# A helical minibinder against BTB/POZ and MATH domain-containing protein 2

An arginine, long and positively charged, stands at one end of a largely nonpolar site on BTB/POZ and MATH domain-containing protein 2 from Rhynchospora pubera.

Target sequence: MVRRCVLAARLAVTKFFGCVKGKWKKTITIDDIEPAAFKSMLYFIYSDALPHFEKQDLKIMAQQLLVAADRYDLERLKLLSADLLCENLDSSIVANTLILAERYNCYHLKAKCLEFMSTRKALVAVAATDAFCNLMKSFPTFLEDI

Starting minibinder: DMEEVAELIEELIEVIKKIDSLEEAVEKADEYYEKLKKLKKKFMGSKWYNAASSILDVFNKLVKEGDSKSEIIELLEILKKQAKRFVKEAKKS

That arginine is the target's R120. Beyond it lie L123, V124, A127 and A128, then a patch around F132, C133 and M136, flanked by the charged D130 and K137. The binder meets this surface with helices 3 and 4. It has 93 residues, so every number above 100 below belongs to the target.

All structures and outcomes here are computed predictions, plausible but untested by experiment. Each trial mutates the baseline, meaning the best design so far.

## The nonpolar center and its charged edges

Trial 1 makes N50S and I78L in the starting binder, where N50 rests on the target's P140 and I78 covers A127 and A128. Predicted affinity falls, and the variant cannot be placed reliably on the target. Leucine's different branching may fit the two alanines less well, or serine may be too short for the proline.

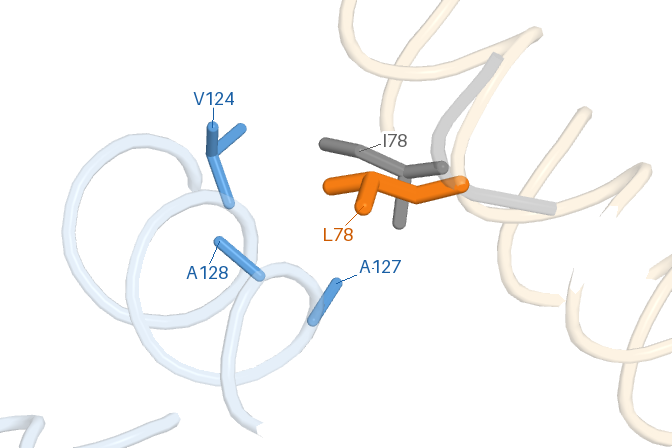
I78L beside target V124, A127 and A128, with the old side chain gray, the new one orange and target residues blue. Dashes in these pictures mark polar contacts in a single prediction; only those that persist from model to model count as bonds in the text.

Trial 2 pairs E71L with E89D. E71 forms a salt bridge with R120, while E89 only grazes C133 and K137. The pair is expected to reduce affinity and yields no dependable complex. Leucine cannot balance the arginine's charge, a plausible cost, although shortening E89 may also matter.

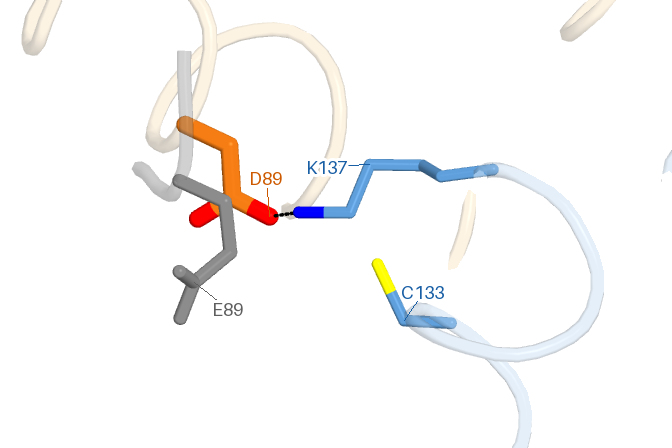
E89D near target C133 and K137.

Trial 3 combines S54N, K61N, E71F and F86A. S54 touches M136, K61 lies along L123 and L143, E71 pairs with R120, and F86 covers C133, M136 and K137. The result is a predicted loss, with the binder's position uncertain. Removing a salt bridge while shortening two large contacting side chains probably takes away too much.

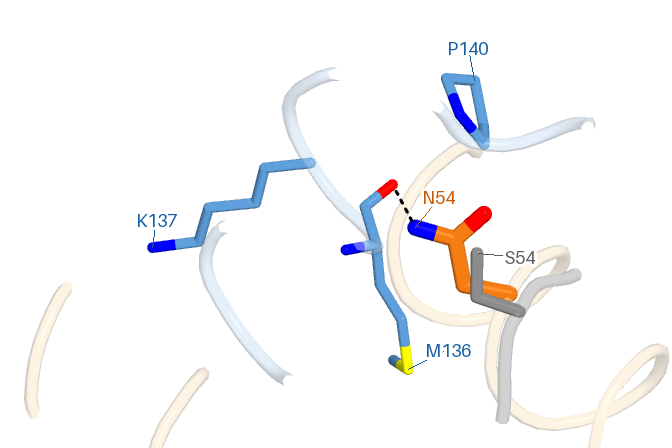
S54N with target M136, K137 and P140.

In trial 4 the mutations are Q82N and R85K. Q82 hydrogen-bonds to the backbone of A127, T129 and C133 and touches F132, C133 and M136; R85 lies against C133 and forms a salt bridge with D130. Predicted affinity drops, and no clear binding mode emerges. Both mutations preserve polarity or charge, so reach or geometry may be at issue, but their effects cannot be separated.

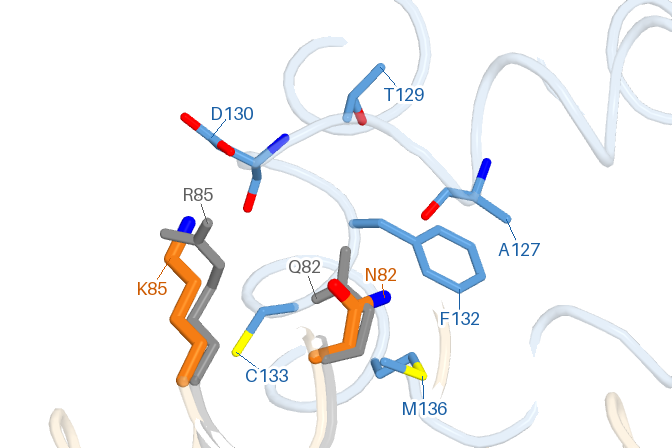
Q82N and R85K, laid onto the earlier pose, with target A127, T129, D130, C133 and M136.

Trial 5 introduces E71M, R85M, F86M and E89R. The first two positions supply the salt bridges to R120 and D130, F86 covers the patch around M136, and E89 sits at its fringe. A predicted loss follows, without a settled pose. Methionine replaces neither charge pair, and an arginine near K137 may add repulsion.

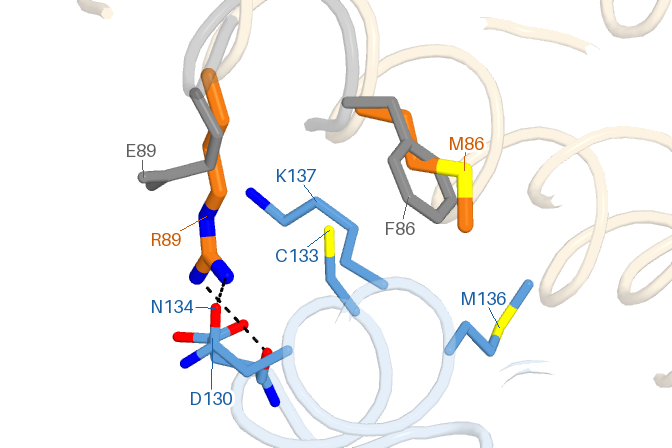
F86M and E89R with target D130, C133, N134, M136 and K137.

Trial 6 tests N50D, at the P140 contact, with E71D, at the R120 salt bridge. Together they are expected to reduce affinity, and their new contacts are unresolved. Aspartate keeps the charge at position 71 but may not reach as well, while position 50 gains a charge with no obvious partner.

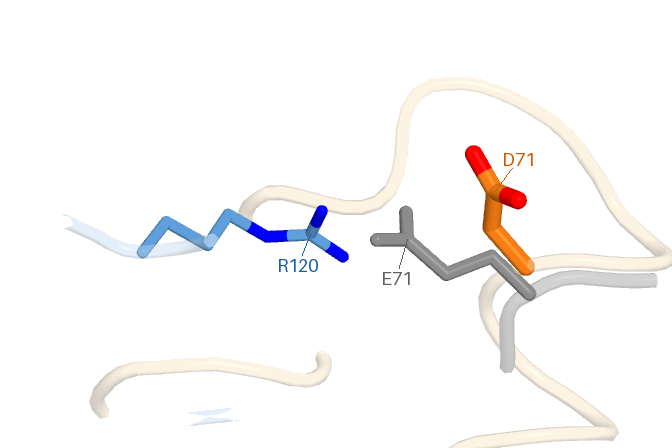
E71D beside target R120.

## The surface around R120 and V124

Trial 7 makes L62I, E65M, E71K and I78V. L62 has a backbone hydrogen bond with R120 and nestles against R120, L123 and V124. E65 brushes R120, E71 pairs with it, and I78 covers A127 and A128. Predicted affinity falls, leaving no trustworthy placement. Charge reversal beside the arginine is one likely cause, and altered nonpolar packing is another.

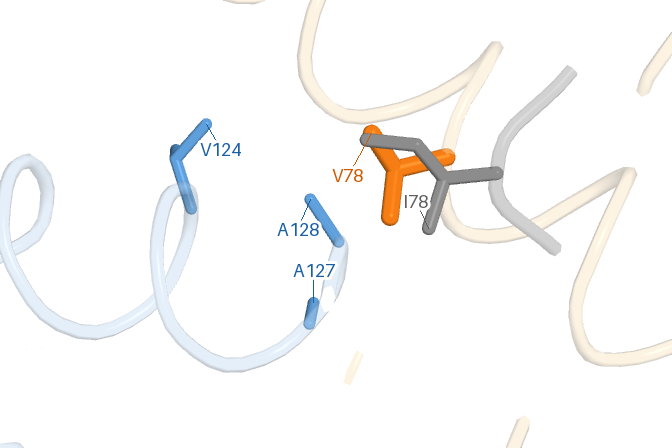
I78V with target V124, A127 and A128.

Trial 8 joins D57E to L75K. D57 hardly reaches L143, whereas L75 rests on V124. This is a predicted loss, with no reliable view of the new contacts. Lysine may bring a charge too close to the valine, where shedding water would be costly.

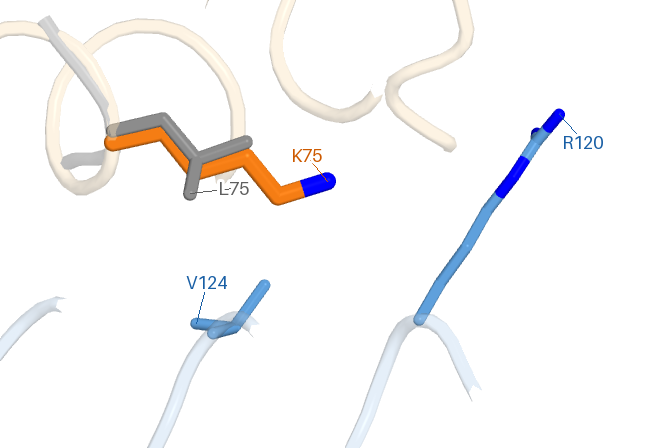
L75K near target R120 and V124.

Trial 9 applies E65S, at the light contact with R120, and Q82Y, at the glutamine that bonds to the target backbone. Predicted affinity declines, and the pose is uncertain. A rigid tyrosine ring is probably hard to accommodate where a slim amide sits.

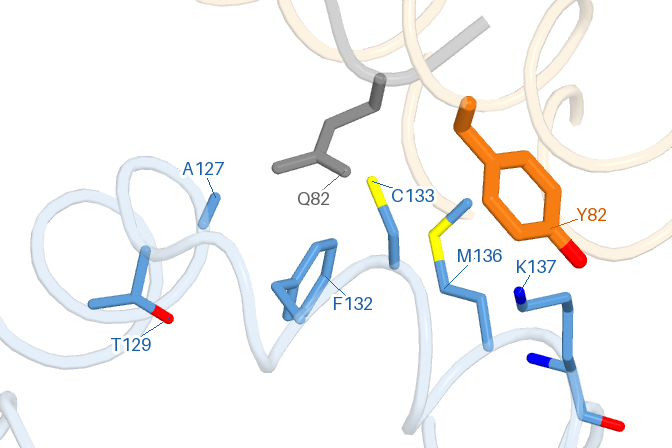
Q82Y among target A127, T129, F132, C133, M136 and K137.

Trial 10 consists of L62Q and E89H, changing the leucine against R120, L123 and V124 and the glutamate skimming C133 and K137. The combination is expected to reduce affinity and gives no convincing complex. Glutamine's polar tip plausibly suits the target's leucine and valine poorly.

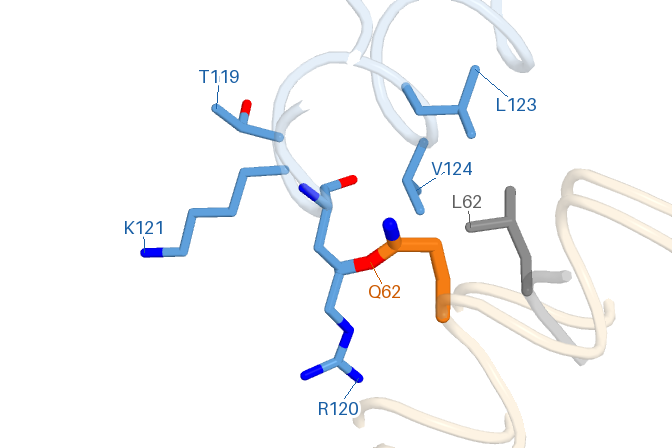
L62Q with target R120, L123, V124 and their neighbors.

## The patch around M136

Trial 11 makes I55L and F86W. Both original residues touch M136, and F86 also meets C133 and K137. The outcome is a predicted loss, with no well-defined pose. Both positions stay hydrophobic, which suggests a problem of shape, from either the larger ring or the shifted branch.

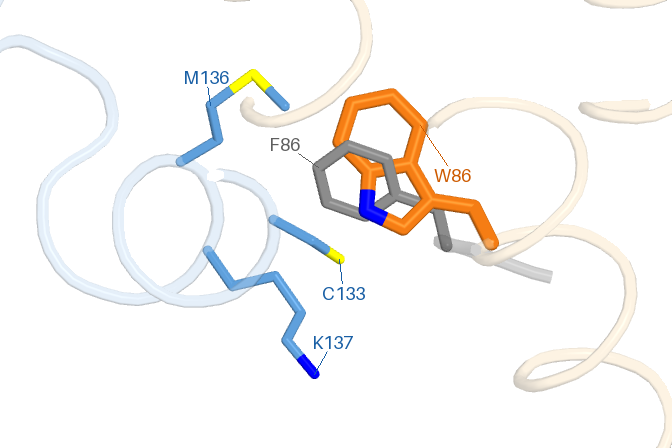
F86W, laid onto the earlier pose, with target C133, M136 and K137.

Trial 12 combines E14A and I55H. E14, on helix 1, has no consistent target contact, while I55 touches M136. Predicted affinity rises, and both mutations enter the baseline.

H55 still lies against M136. Elsewhere, S54 reaches P140, D67 forms a salt bridge with R120, and R85 bonds to the backbone of D130. L62 gives up packing against R120 and V124, and Q82 loses its bond to A127. Histidine's flat ring may suit the methionine and seat the helices differently, though an indirect contribution from E14A cannot be excluded.

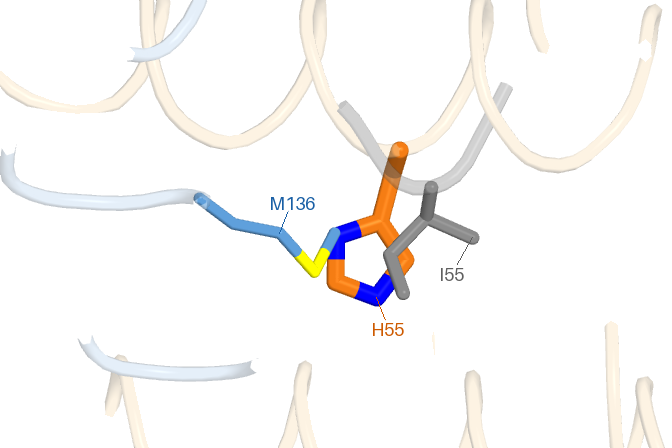
I55H against target M136.

## Polar contacts near R120 and C133

Trial 13 adds K28I and E65S to this baseline. K28, on helix 2, makes no lasting contact, and E65 now has a backbone hydrogen bond with R120. Predicted affinity falls sharply, and neither mutation is kept. With no dependable pose, the contacts offer no explanation; K28I might act through the binder's own fold.

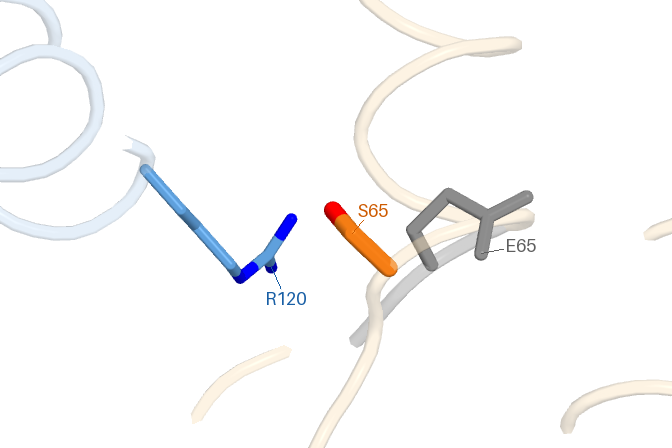
E65S, laid onto the earlier pose, beside target R120.

Trial 14 pairs E65S with Q82N. In the baseline, E65 has its backbone bond with R120, and Q82 touches C133 and M136. The pair is expected to enhance affinity and is carried forward.

S65 retains the backbone bond and adds a hydrogen bond to R120, while N82 touches C133 but not M136. The added bond may help. Yet both mutations also appear in predicted losses (trials 4, 9 and 13), so their value probably depends on the accompanying changes.

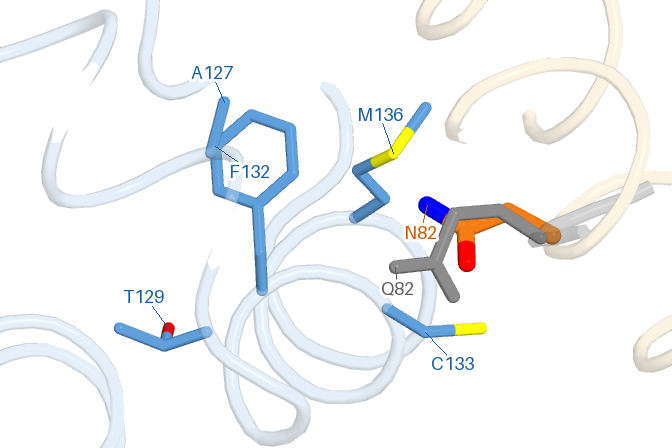
Q82N with target A127, T129, F132, C133 and M136.

Trial 15 makes N50F, V58M, N82L and R85Y. N50 meets P140, V58 meets F132 and L143, and N82 and R85 both touch C133, with R85 also hydrogen-bonding to N134. A large predicted loss results, and the binder has no clear placement. Added bulk at 50 and 58 may crowd the interface, while the other mutations remove an amide and a charge near D130.

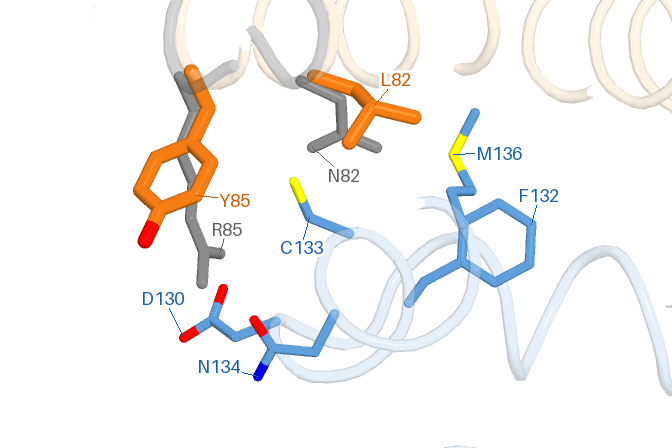
R85Y and N82L, laid onto the earlier pose, with target D130, F132, C133, N134 and M136.

## Along the face of helix 3

Trial 16 tests H55L and D57Y. H55 rests on M136, and D57 touches L143 while sitting near the like-charged E144. Predicted affinity drops steeply, so the baseline stands.

The binder shifts. Y57 lies against L143 and bonds to its backbone, and K61 and N82 gain bonds to the backbone of I146 and A127, respectively. However, L55 has no stable contact, S54 leaves P140, N82 leaves C133, and a salt bridge from K81 to D130 disappears. The new bonds apparently do not make up for the contacts given up.

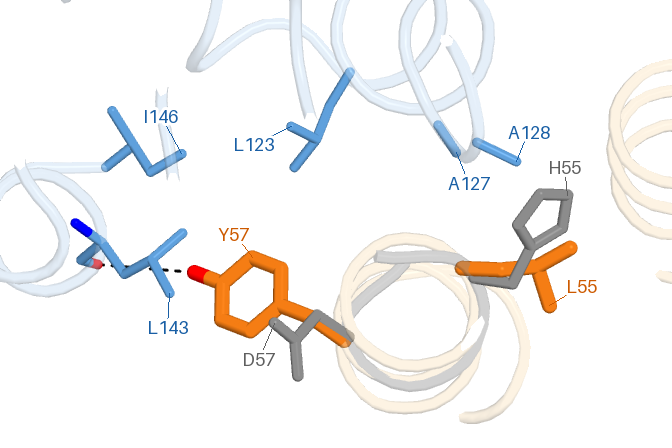
D57Y and H55L, with the old binder laid onto the new pose, near target L123, A127, A128, L143 and I146.

Trial 17 brings together K42A, S54G, G66A and L75A. S54 sits against M136 and P140, and K42 has no regular target contact. G66, in a loop, grazes R120, and L75 now only skims R120 and A127. The predicted gain is large, and all four mutations join the baseline.

The new residues themselves touch little: G54 and A66 make glancing contacts, and A42 and A75 make no steady ones. But A51 now meets M136, H55 extends to F132 and C133, and D57 is no longer close to E144. V58 loses L143, and S65 loses its backbone bond with R120. Trimming side chains may let helix 3 settle more snugly, though no single mutation can be credited.

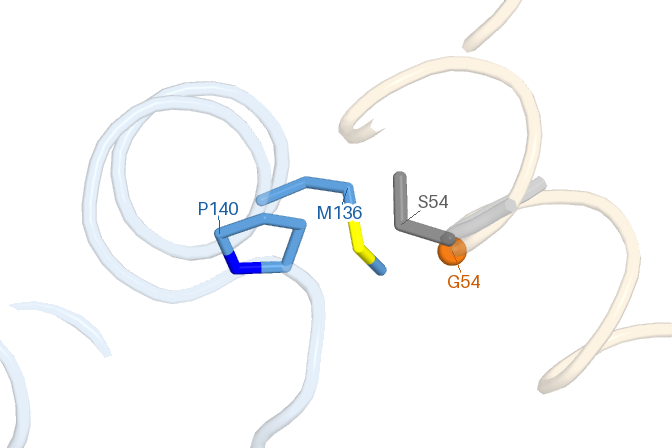
S54G beside target M136 and P140.

Trial 18 makes L62I, S65Q, E71S and E89D. L62, S65 and E71 all touch and hydrogen-bond with R120, with E71 adding a salt bridge and L62 covering L123 and V124. E89 now pairs with K137. These mutations are expected to reduce affinity greatly and are dropped. No reliable pose remains, probably because contacts at both ends of the site are disturbed at once.

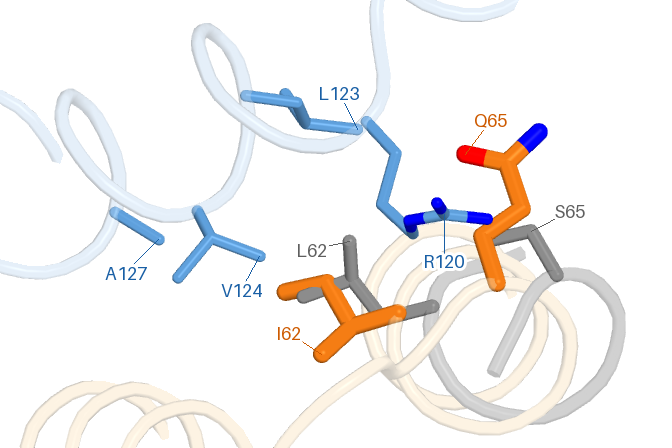
L62I and S65Q with target R120, L123, V124 and A127.

Trial 19 combines F59A and K61R. F59 has no persistent target contact, while K61 lies along L123 and L143. Predicted affinity is essentially unchanged, and the baseline is retained. A59 likewise makes no steady contact, R61 keeps L143 but not L123, and L62 no longer packs against R120. Arginine's long stem may serve much as lysine's does.

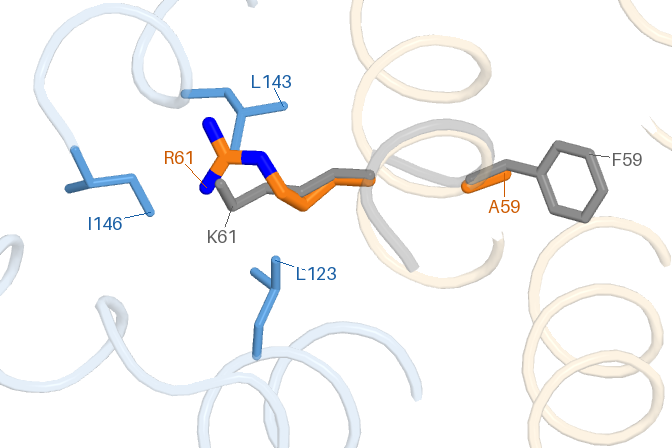
K61R and F59A near target L123, L143 and I146.

## The interface as a whole

The best design comes from trial 17 and shows a large predicted gain over the start. It carries E14A, K42A, S54G, I55H, E65S, G66A, L75A and Q82N.

Final sequence: DMEEVAELIEELIAVIKKIDSLEEAVEKADEYYEKLKKLKKAFMGSKWYNAASGHLDVFNKLVKSADSKSEIIEALEILKKNAKRFVKEAKKS

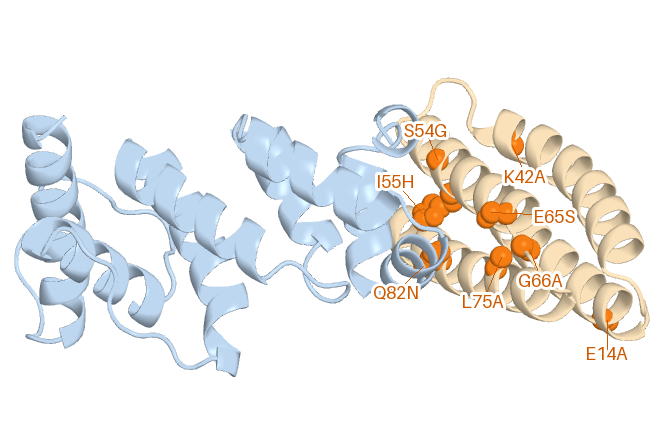
The final complex, with the target pale blue, the binder pale orange and side chains that differ from the start as orange spheres.

The predictions favor a binder that surrounds the target's R120 with leucine at 62, a small hydrogen-bonding residue at 65 and glutamate at 71. Every trial that replaces L62 or E71 is a predicted loss, though neither is ever changed alone.

Across the center, they favor close packing by side chains of modest size. V58 meets L123, F132 and F142, and I78 covers V124, A127 and A128. Histidine at 55 spans F132, C133 and M136, with the small A51 and G54 beside it, and the amide of N82 bonds to the backbone of A127. At the rim, W48 touches K137, N50 touches P140, and a long basic residue at 61 lies along L143. K81 and E89 supply opposite charges to D130 and K137.

Since all mutations are tested in groups, the things to avoid are inferences: removing or reversing the charge facing R120, putting polar tips against V124, using leucine at 55, and adding bulk at 54, 58 or 82. Even conservative swaps deserve caution, because the predictions appear to reward the fit of the two helices more than added hydrophobic surface.